# Mutating a nanobody against a bacterial cupin domain protein

The target was a bacterial protein containing a cupin domain, a compact fold built from β-strands. Its site consisted mostly of loops, with a small contribution from strands, and mixed hydrophobic residues with acidic and basic ones. The binder was a nanobody of 126 residues.

Target sequence: MSERDVFPDFIRALPMVDSPLASLRGWMLQTGQALAMFYEIPDGVDVPEHAHGAQWGVVLEGSIDFTIGGETRTYGRGDAYFVPDDVAHSAVIHPGYVGIDVFADADRYRPREED

Starting nanobody sequence: EVQLQASGGGLVQAGGSLRLSCAASGRTLSDYVMAWFRQAPGKEREFVTAIGRSPRSTSYTDSVKGRFTISRDNAKNTVYLEMNSLKPEDTAVYYCATGTYDFLFVARKTDGLLYWGQGTQVTVSS

Predicted structure:
Amino acid sequence: MSERDVFPDFIRALPMVDSPLASLRGWMLQTGQALAMFYEIPDGVDVPEHAHGAQWGVVLEGSIDFTIGGETRTYGRGDAYFVPDDVAHSAVIHPGYVGIDVFADADRYRPREED
Amino acid sequence: EVQLQASGGGLVQAGGSLRLSCAASGRTLSDYVMAWFRQAPGKEREFVTAIGRSPRSTSYTDSVKGRFTISRDNAKNTVYLEMNSLKPEDTAVYYCATGTYDFLFVARKTDGLLYWGQGTQVTVSS
């Protein structure tokens, strides 16, 4: 077990999000009511402005510059953020980010199909 | 596998409104990210807006925010673009396209989209 692994094996065994970004890892815990996403984004990513149902999250490692409703803040380890329902937001996710996002839209993302 | 048909274009005066439709056949749209792009003469095709698998997930290019609204009707297998307060700069052929990836990263770029429909002309006169 690597000392740098934030998420334990049972989380890493969840279905992986279907994403074309080779280094992005997102493990998905989907219910009928919500989606929890466990993210490792070692190369970072710029997230264009968009909107959807409410989103709550917490930074476990690294940082994110989150623009929510036109206001930008930097969130680091231990900081939580809340995006209210239908509020426009964008982000700069810095390299080394590890975090958890919970989406009120249970169908926000779909899992990658295994061969 | 997916065939897309964009329609609803036409000639309209500046300040006017149009509603574009993108109907799909072959597969159900509910599993797909949908996007609208436009291409003016002599320019590259550019992103206008996208809607995710969840119909509440939307993204817009800056120049259309507050004027254009994307929506989807999964029962009719159709995506709509309501265009209000139209400007001459909106004149272009409008294309709809689909992708299987989350629009968060990909639907804003042409290389992330799998299927493209035929375009519909929108002309906004002064």

Every structure and binding outcome described here was computed rather than measured. Residues were numbered sequentially along each chain, not by an antibody numbering scheme. Each round mutated the best design so far, called the parent, and was judged against it.

## Round 1: Arg53→Pro, Pro55→Gly and Ala107→Leu

The mutant combining Arg53→Pro, Pro55→Gly and Ala107→Leu looked like a step backward in predicted binding. In the parent, Arg53 of CDR2 hydrogen-bonded to the backbone of target Asp107 and lay against target Arg110, despite their like charges. Binder Pro55 and Ala107 made no steady contact. Proline cannot donate that hydrogen bond, but the variant had no reliable pose and the mutations could not be judged separately. The parent was retained.

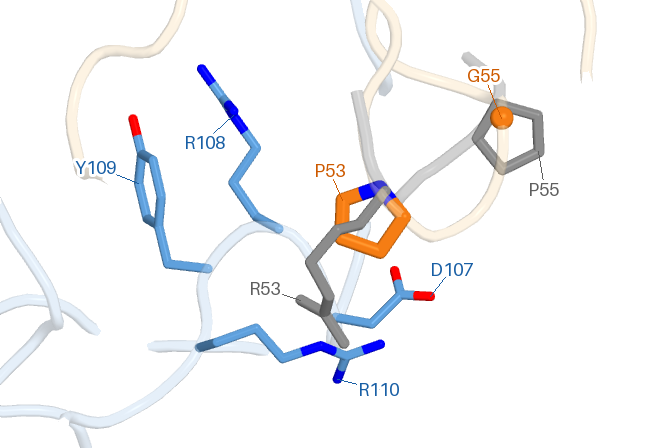
Arg53→Pro and Pro55→Gly near target Asp107 and Arg110, with old side chains in gray, new ones in orange and target residues in blue. In every panel, a dashed line is a polar contact in that particular model; the discussion ignores those that don't recur across predictions.

## Round 2: Ser59→Val

The computed effect of Ser59→Val on binding was detrimental. Ser59, in CDR2, had hydrogen-bonded to the backbone of target Glu49 and rested against target His50. Valine is branched and lacks a hydroxyl, so loss of that bond may explain why the variant could not be placed with confidence. Serine stayed.

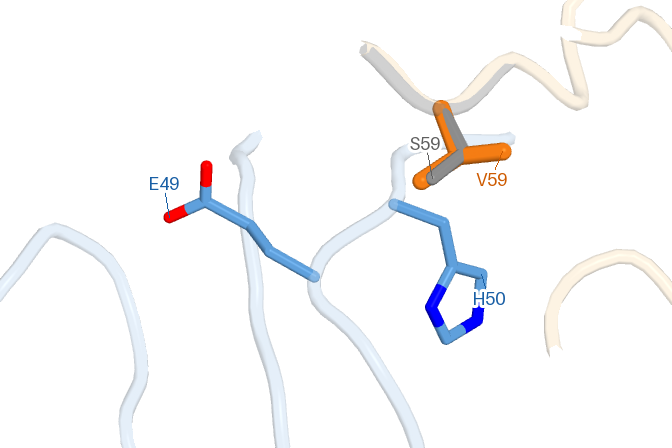
Ser59→Val beside target Glu49 and His50, with the variant laid onto the parent's pose.

## Round 3: Asp102→Val

The Asp102→Val variant's predicted affinity was lower than the parent's. Asp102, in CDR3, had formed a salt bridge with target Arg108 and contacted target Tyr109. The variant's pose was uncertain, perhaps because valine offered no polar group to these neighbors, and it was discarded.

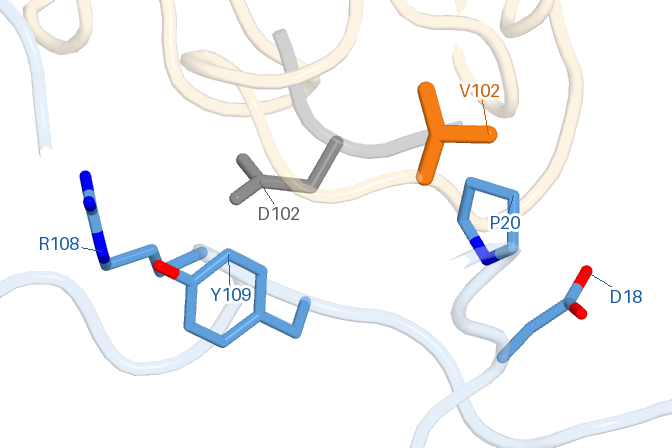
Asp102→Val among target Asp18, Pro20, Arg108 and Tyr109.

## Round 4: Arg53→Tyr, Ser57→Lys and Tyr101→Arg

Were the binder to take on Arg53→Tyr, Ser57→Lys and Tyr101→Arg, the expected result would be a loss of binding. Ser57, in CDR2, had only grazed target Ala51, His52 and Arg108, while Tyr101, in CDR3, had covered the target loop of Asp18, Ser19 and Pro20. No dependable pose emerged. Lysine might have been repelled by target Arg108, but the loss of binder Arg53 or Tyr101 could equally have been responsible. None of the mutations was kept.

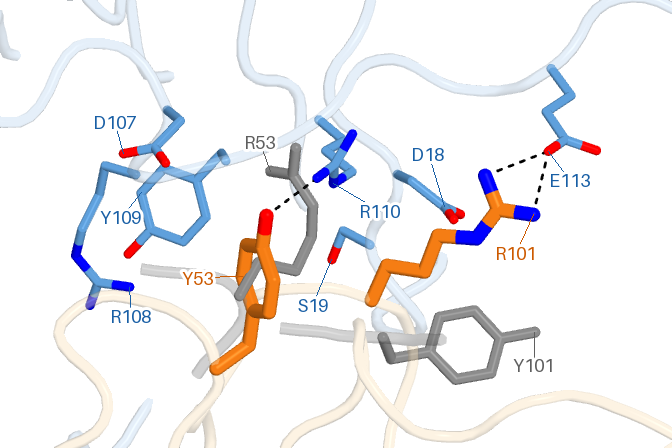
Tyr101→Arg and Arg53→Tyr with target Asp18, Ser19, Asp107 and Arg110.

## Round 5: Ser57→Ile, Tyr101→Trp and Asp102→Glu

The variant with Ser57→Ile, Tyr101→Trp and Asp102→Glu, set against the parent, was modelled as a weaker binder. Tryptophan preserved an aromatic ring for the target's Pro20 loop, and glutamate preserved the charge that had paired with target Arg108. All three side chains grew, however, so crowding was a possible cause, though the pose was too uncertain to show it. The parent stood.

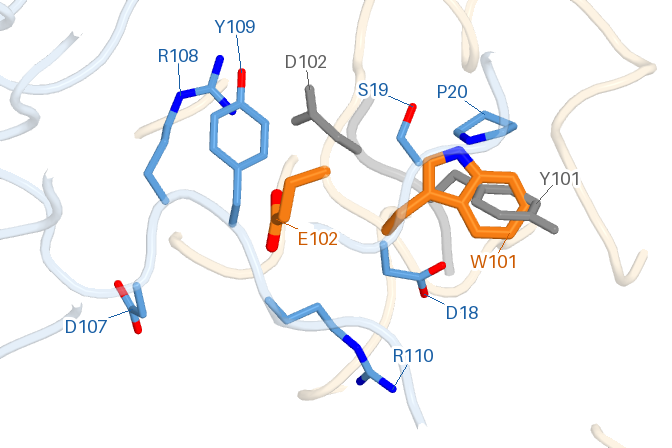
Tyr101→Trp and Asp102→Glu near target Asp18, Pro20, Arg108 and Tyr109.

## Round 6: Arg56→Ser

The Arg56→Ser mutant looked like a setback in the prediction. Arg56, in CDR2, had formed salt bridges with target Asp85 and Asp105. Serine is short and neutral, and the variant found no convincing orientation, suggesting that this acidic patch helped anchor the nanobody. Arginine was retained.

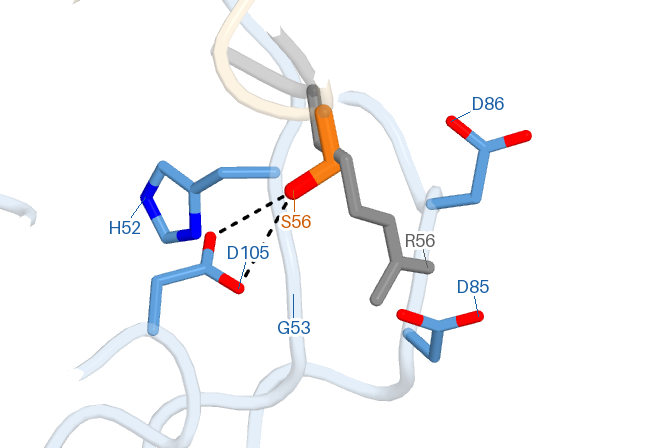
Arg56→Ser facing target Asp85, Asp86 and Asp105.

## Round 7: Arg56→Pro, Tyr101→Asn and Asp102→Glu

The combined effect of Arg56→Pro, Tyr101→Asn and Asp102→Glu on predicted binding was unfavorable. Proline removed the charge facing the target's acidic patch, asparagine removed the ring over target Pro20, and glutamate lengthened the partner of target Arg108. The complex could not be modelled reliably. Losing binder Arg56 might have sufficed, given round 6, and the parent was unchanged.

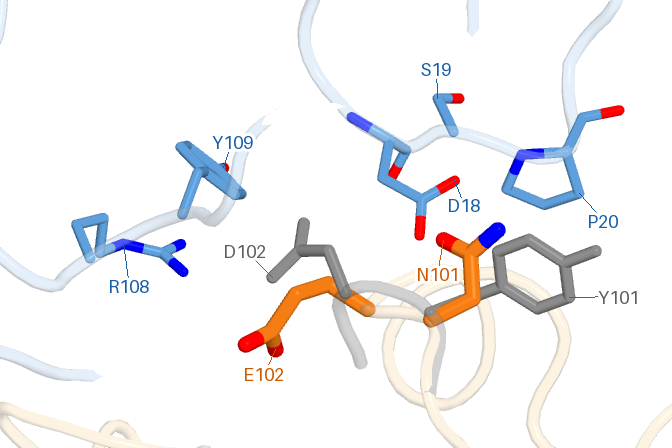
Tyr101→Asn and Asp102→Glu near target Asp18, Pro20 and Arg108, with the variant laid onto the parent's pose.

## Round 8: Tyr101→Lys

The computed affinity of the Tyr101→Lys variant fell below the parent's, and it was dropped. Lysine could in principle have paired with target Asp18, but no trustworthy pose resulted. In this parent, the flexible, charged chain was probably a poor substitute for a ring lying across target Asp18, Ser19 and Pro20.

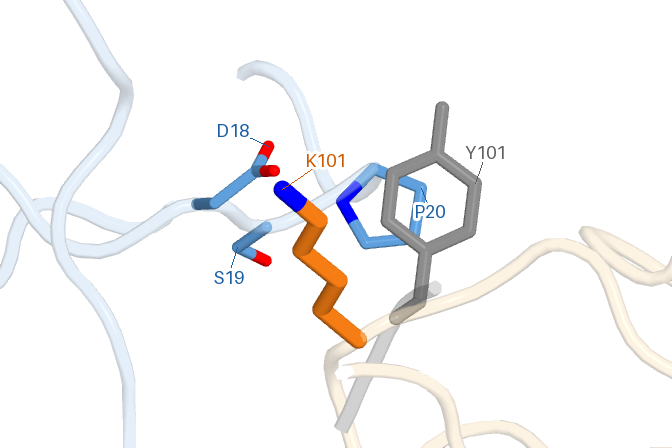
Tyr101→Lys beside target Asp18, Ser19 and Pro20.

## Round 9: Arg53→Ser

Adopting Arg53→Ser was predicted to weaken binding. The mutation shortened the side chain that had approached target Arg110 and bonded to the backbone of target Asp107, and it left the pose unresolved. Arginine's reach and hydrogen bonding apparently outweighed any repulsion from the neighboring positive charge, and it was kept.

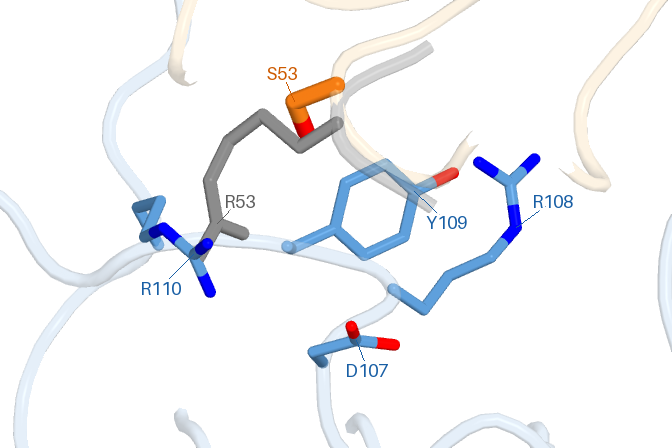
Arg53→Ser near target Asp107 to Arg110.

## Round 10: Gly112→Asp

The Gly112→Asp variant, set against the parent, was a stronger predicted binder. Neither glycine nor aspartate at this CDR3 position touched the target steadily, so the contacts did not explain the gain. An effect on the loop's shape or flexibility was conceivable. The variant became the new parent.

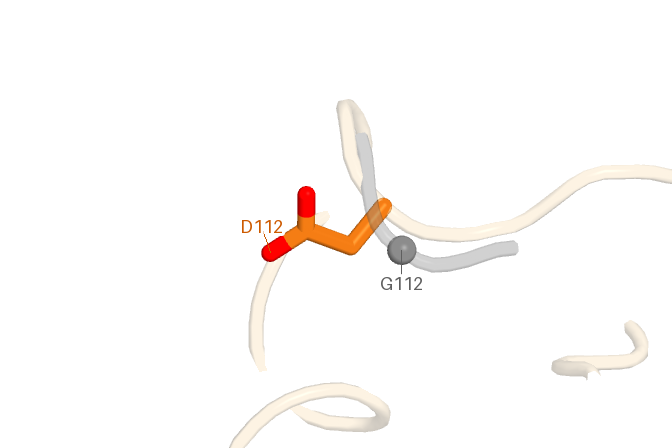
Gly112→Asp, with no target residue close enough to be drawn.

## Round 11: Arg56→Glu

The Arg56→Glu mutant looked like a large step backward in computed binding. In the current parent, Arg56 paired with target Asp85 and Asp86. Glutamate would have brought a negative charge to this acidic patch, and the variant had no credible pose. As with serine and proline, the absence of a positive charge was a likely cause, and the mutation was rejected.

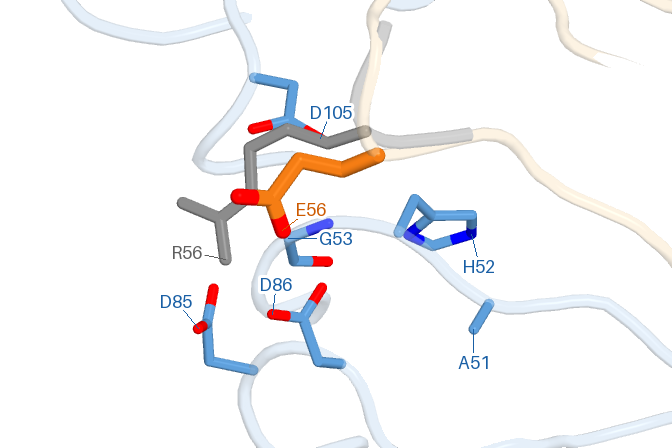
Arg56→Glu facing target Asp85, Asp86 and Asp105, with the variant laid onto the parent's pose.

## Round 12: Ser54→Trp

The predicted effect of Ser54→Trp on binding was strongly detrimental. Ser54, in CDR2, had lightly brushed target Asp105 and Asp107. The tryptophan variant could not be positioned reliably, possibly because a bulky ring did not fit against this acidic loop. Serine remained.

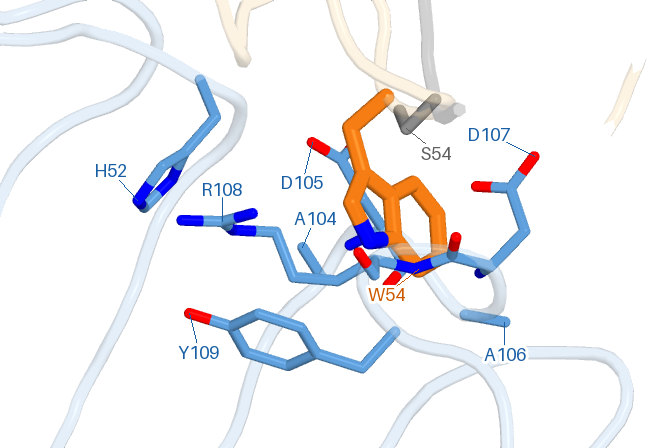
Ser54→Trp near target Asp105 and Asp107, with the variant laid onto the parent's pose.

## Round 13: Val106→Tyr

The Val106→Tyr variant's modelled affinity was much higher than the parent's. Val106, in CDR3, had contacted target Pro20, whereas tyrosine reached both Pro20 and Leu21. A backbone hydrogen bond also appeared between binder Asp102 and target Arg108. Aromatic rings pack well against proline, and the broader side chain probably covered this hydrophobic surface better while settling the loop. The mutation was carried forward.

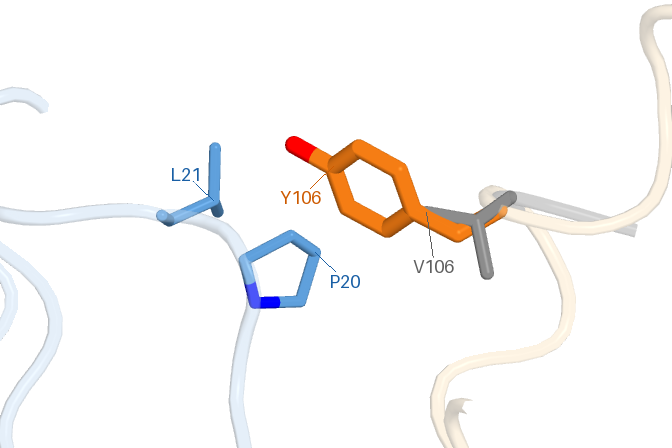
Val106→Tyr against target Pro20 and Leu21.

## Round 14: Tyr101→Thr

Were the binder to take on Tyr101→Thr, the predicted result would be a large loss of binding. Threonine still touched target Pro20 but no longer reached Asp18 or Ser19. Binder Phe103 gained contact with target Pro20, while binder Phe105 lost target Leu21 and binder Asp102 lost its backbone bond to target Arg108. In this setting, the smaller residue seemed to unsettle the surrounding CDR3. The parent was retained.

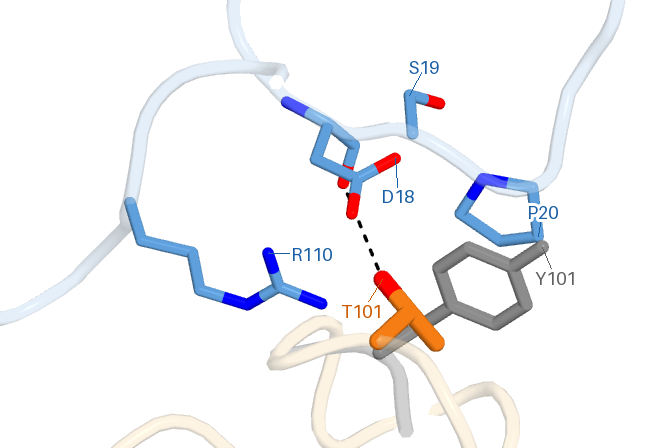
Tyr101→Thr with target Asp18, Ser19, Pro20 and Arg110.

## Round 15: Ser57→Glu, Asp102→Lys and Tyr106→Leu

The variant with Ser57→Glu, Asp102→Lys and Tyr106→Leu was computed to bind far more weakly than the parent. Glu57 packed against target His52 and Arg108 and formed a salt bridge with the latter, and Leu106 maintained contact with target Pro20 and Leu21. Lys102, however, only skimmed target Asp18, giving up aspartate's contacts with target Arg108, Tyr109 and Arg110.

In CDR2, Arg53 regained its bond to the backbone of target Asp107, while Ser54 lost that residue and Arg56 lost target Asp105. A long, positive lysine near the target's arginines was a plausible culprit, though it was not tested alone. The variant was set aside.

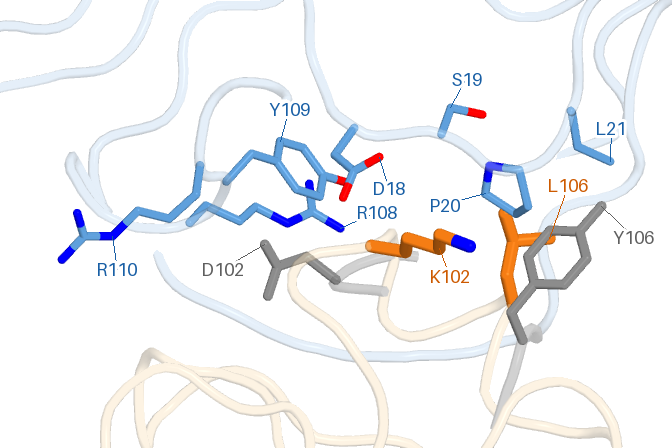
Asp102→Lys and Tyr106→Leu near target Asp18, Pro20, Leu21 and Arg108 to Arg110.

## Round 16: Ser57→Glu, Tyr101→Thr and Asp102→Ser

The mutant combining Ser57→Glu, Tyr101→Thr and Asp102→Ser looked like an improvement in predicted binding. Glu57 again contacted target His52 and paired with target Arg108, and Thr101 again touched only target Pro20. Ser102 gave up the backbone bond to target Arg108 but kept contact with Tyr109 and a bond to the backbone of Arg110. It also hydrogen-bonded to target Asp18 through both side chain and backbone. Binder Phe103 gained contact with target Asp18, and CDR2 shifted much as in round 15.

Tyr101→Thr had been harmful alone and Ser57→Glu had appeared in a losing variant, so context evidently mattered. Perhaps neutral serine could engage target Asp18 where aspartate would be repelled, while Glu57 supplied the charge for target Arg108. No single mutation could be credited, and all three entered the new parent.

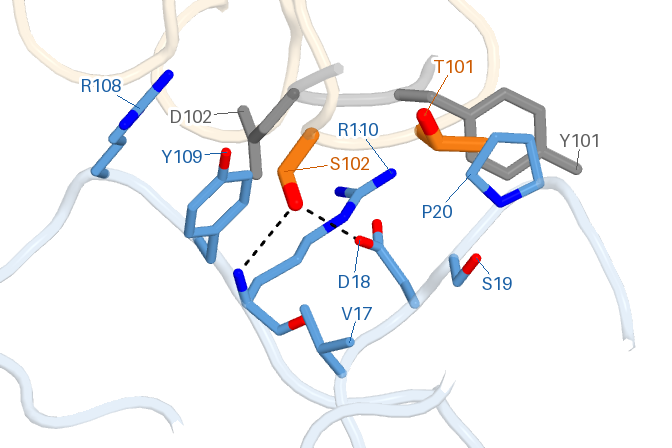
Asp102→Ser and Tyr101→Thr among target Asp18, Pro20, Tyr109 and Arg110.

## Round 17: Asp31→Arg, Tyr106→Gly and Thr110→Ala

The computed effect of Asp31→Arg, Tyr106→Gly and Thr110→Ala was a large decline in binding. Asp31, in CDR1, had hydrogen-bonded through its backbone to target Arg110, whereas arginine lost that bond and brought like charges together. Gly106 scarcely reached target Pro20, against which tyrosine had rested. Binder Phe105 lost target Leu21 and Leu24 while gaining Val47, and CDR3 position 110 made no steady contact before or after. Repulsion and poorer packing may both have contributed. The parent was kept.

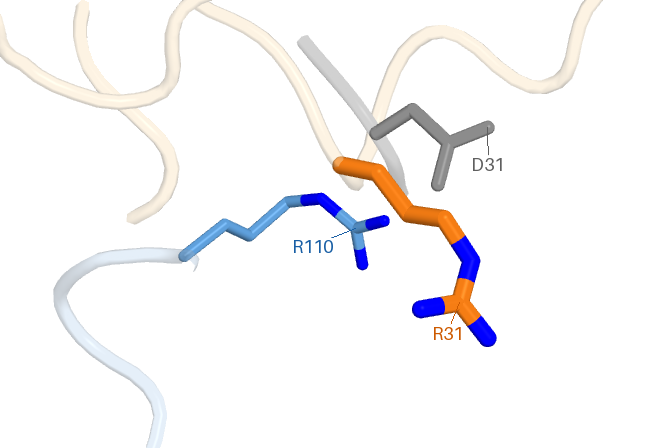
Asp31→Arg next to target Arg110.

## The best design and what the target favored

The best design came from round 16 and carried Ser57→Glu, Tyr101→Thr, Asp102→Ser, Val106→Tyr and Gly112→Asp. It was predicted to bind far better than the starting nanobody, with a confidently modelled interface.

Final nanobody sequence: EVQLQASGGGLVQAGGSLRLSCAASGRTLSDYVMAWFRQAPGKEREFVTAIGRSPRETSYTDSVKGRFTISRDNAKNTVYLEMNSLKPEDTAVYYCATGTTSFLFYARKTDDLLYWGQGTQVTVSS

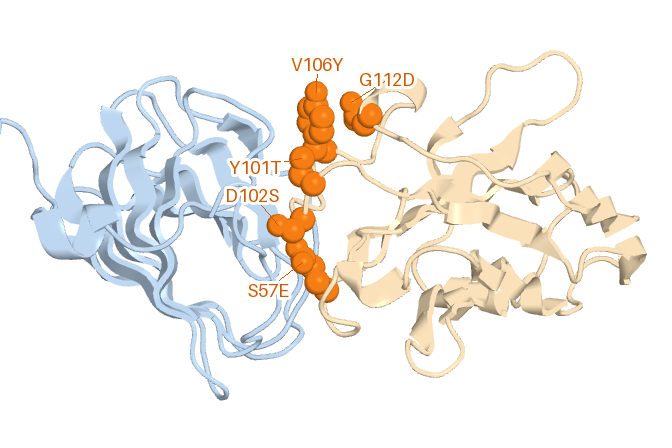
The whole final complex, with the target in pale blue, the binder in pale orange and side chains that differ from the start as orange spheres.

The predictions favored aromatic CDR3 side chains on the target's hydrophobic surface. Binder Tyr106 lay against target Pro20, beside binder Phe103 and Phe105, which were never mutated and together covered target Val17 to Leu21, Leu24, Val45 and Pro48. Position 102 appeared to need a short polar residue. Serine there, with Thr101 and Glu57, was favored as a set, and without those partners position 101 did best as tyrosine. Binder Asp112 was also preferred, for reasons the contacts did not reveal.

In CDR2, the predictions favored Arg56 against target Asp85 and Asp86, Arg53 along the backbone of target Asp107 and Tyr109, and small serines at positions 54 and 59, the latter bonding to the backbone of target Glu49. They argued against removing either arginine, adding bulk at position 54, placing valine at 59 or 102, or substituting Tyr101 in isolation. Less certainly, since these mutations came only in combinations, they also disfavored shrinking Tyr106 and placing positive charges at binder positions 31, 57 or 102, near target Arg108 and Arg110.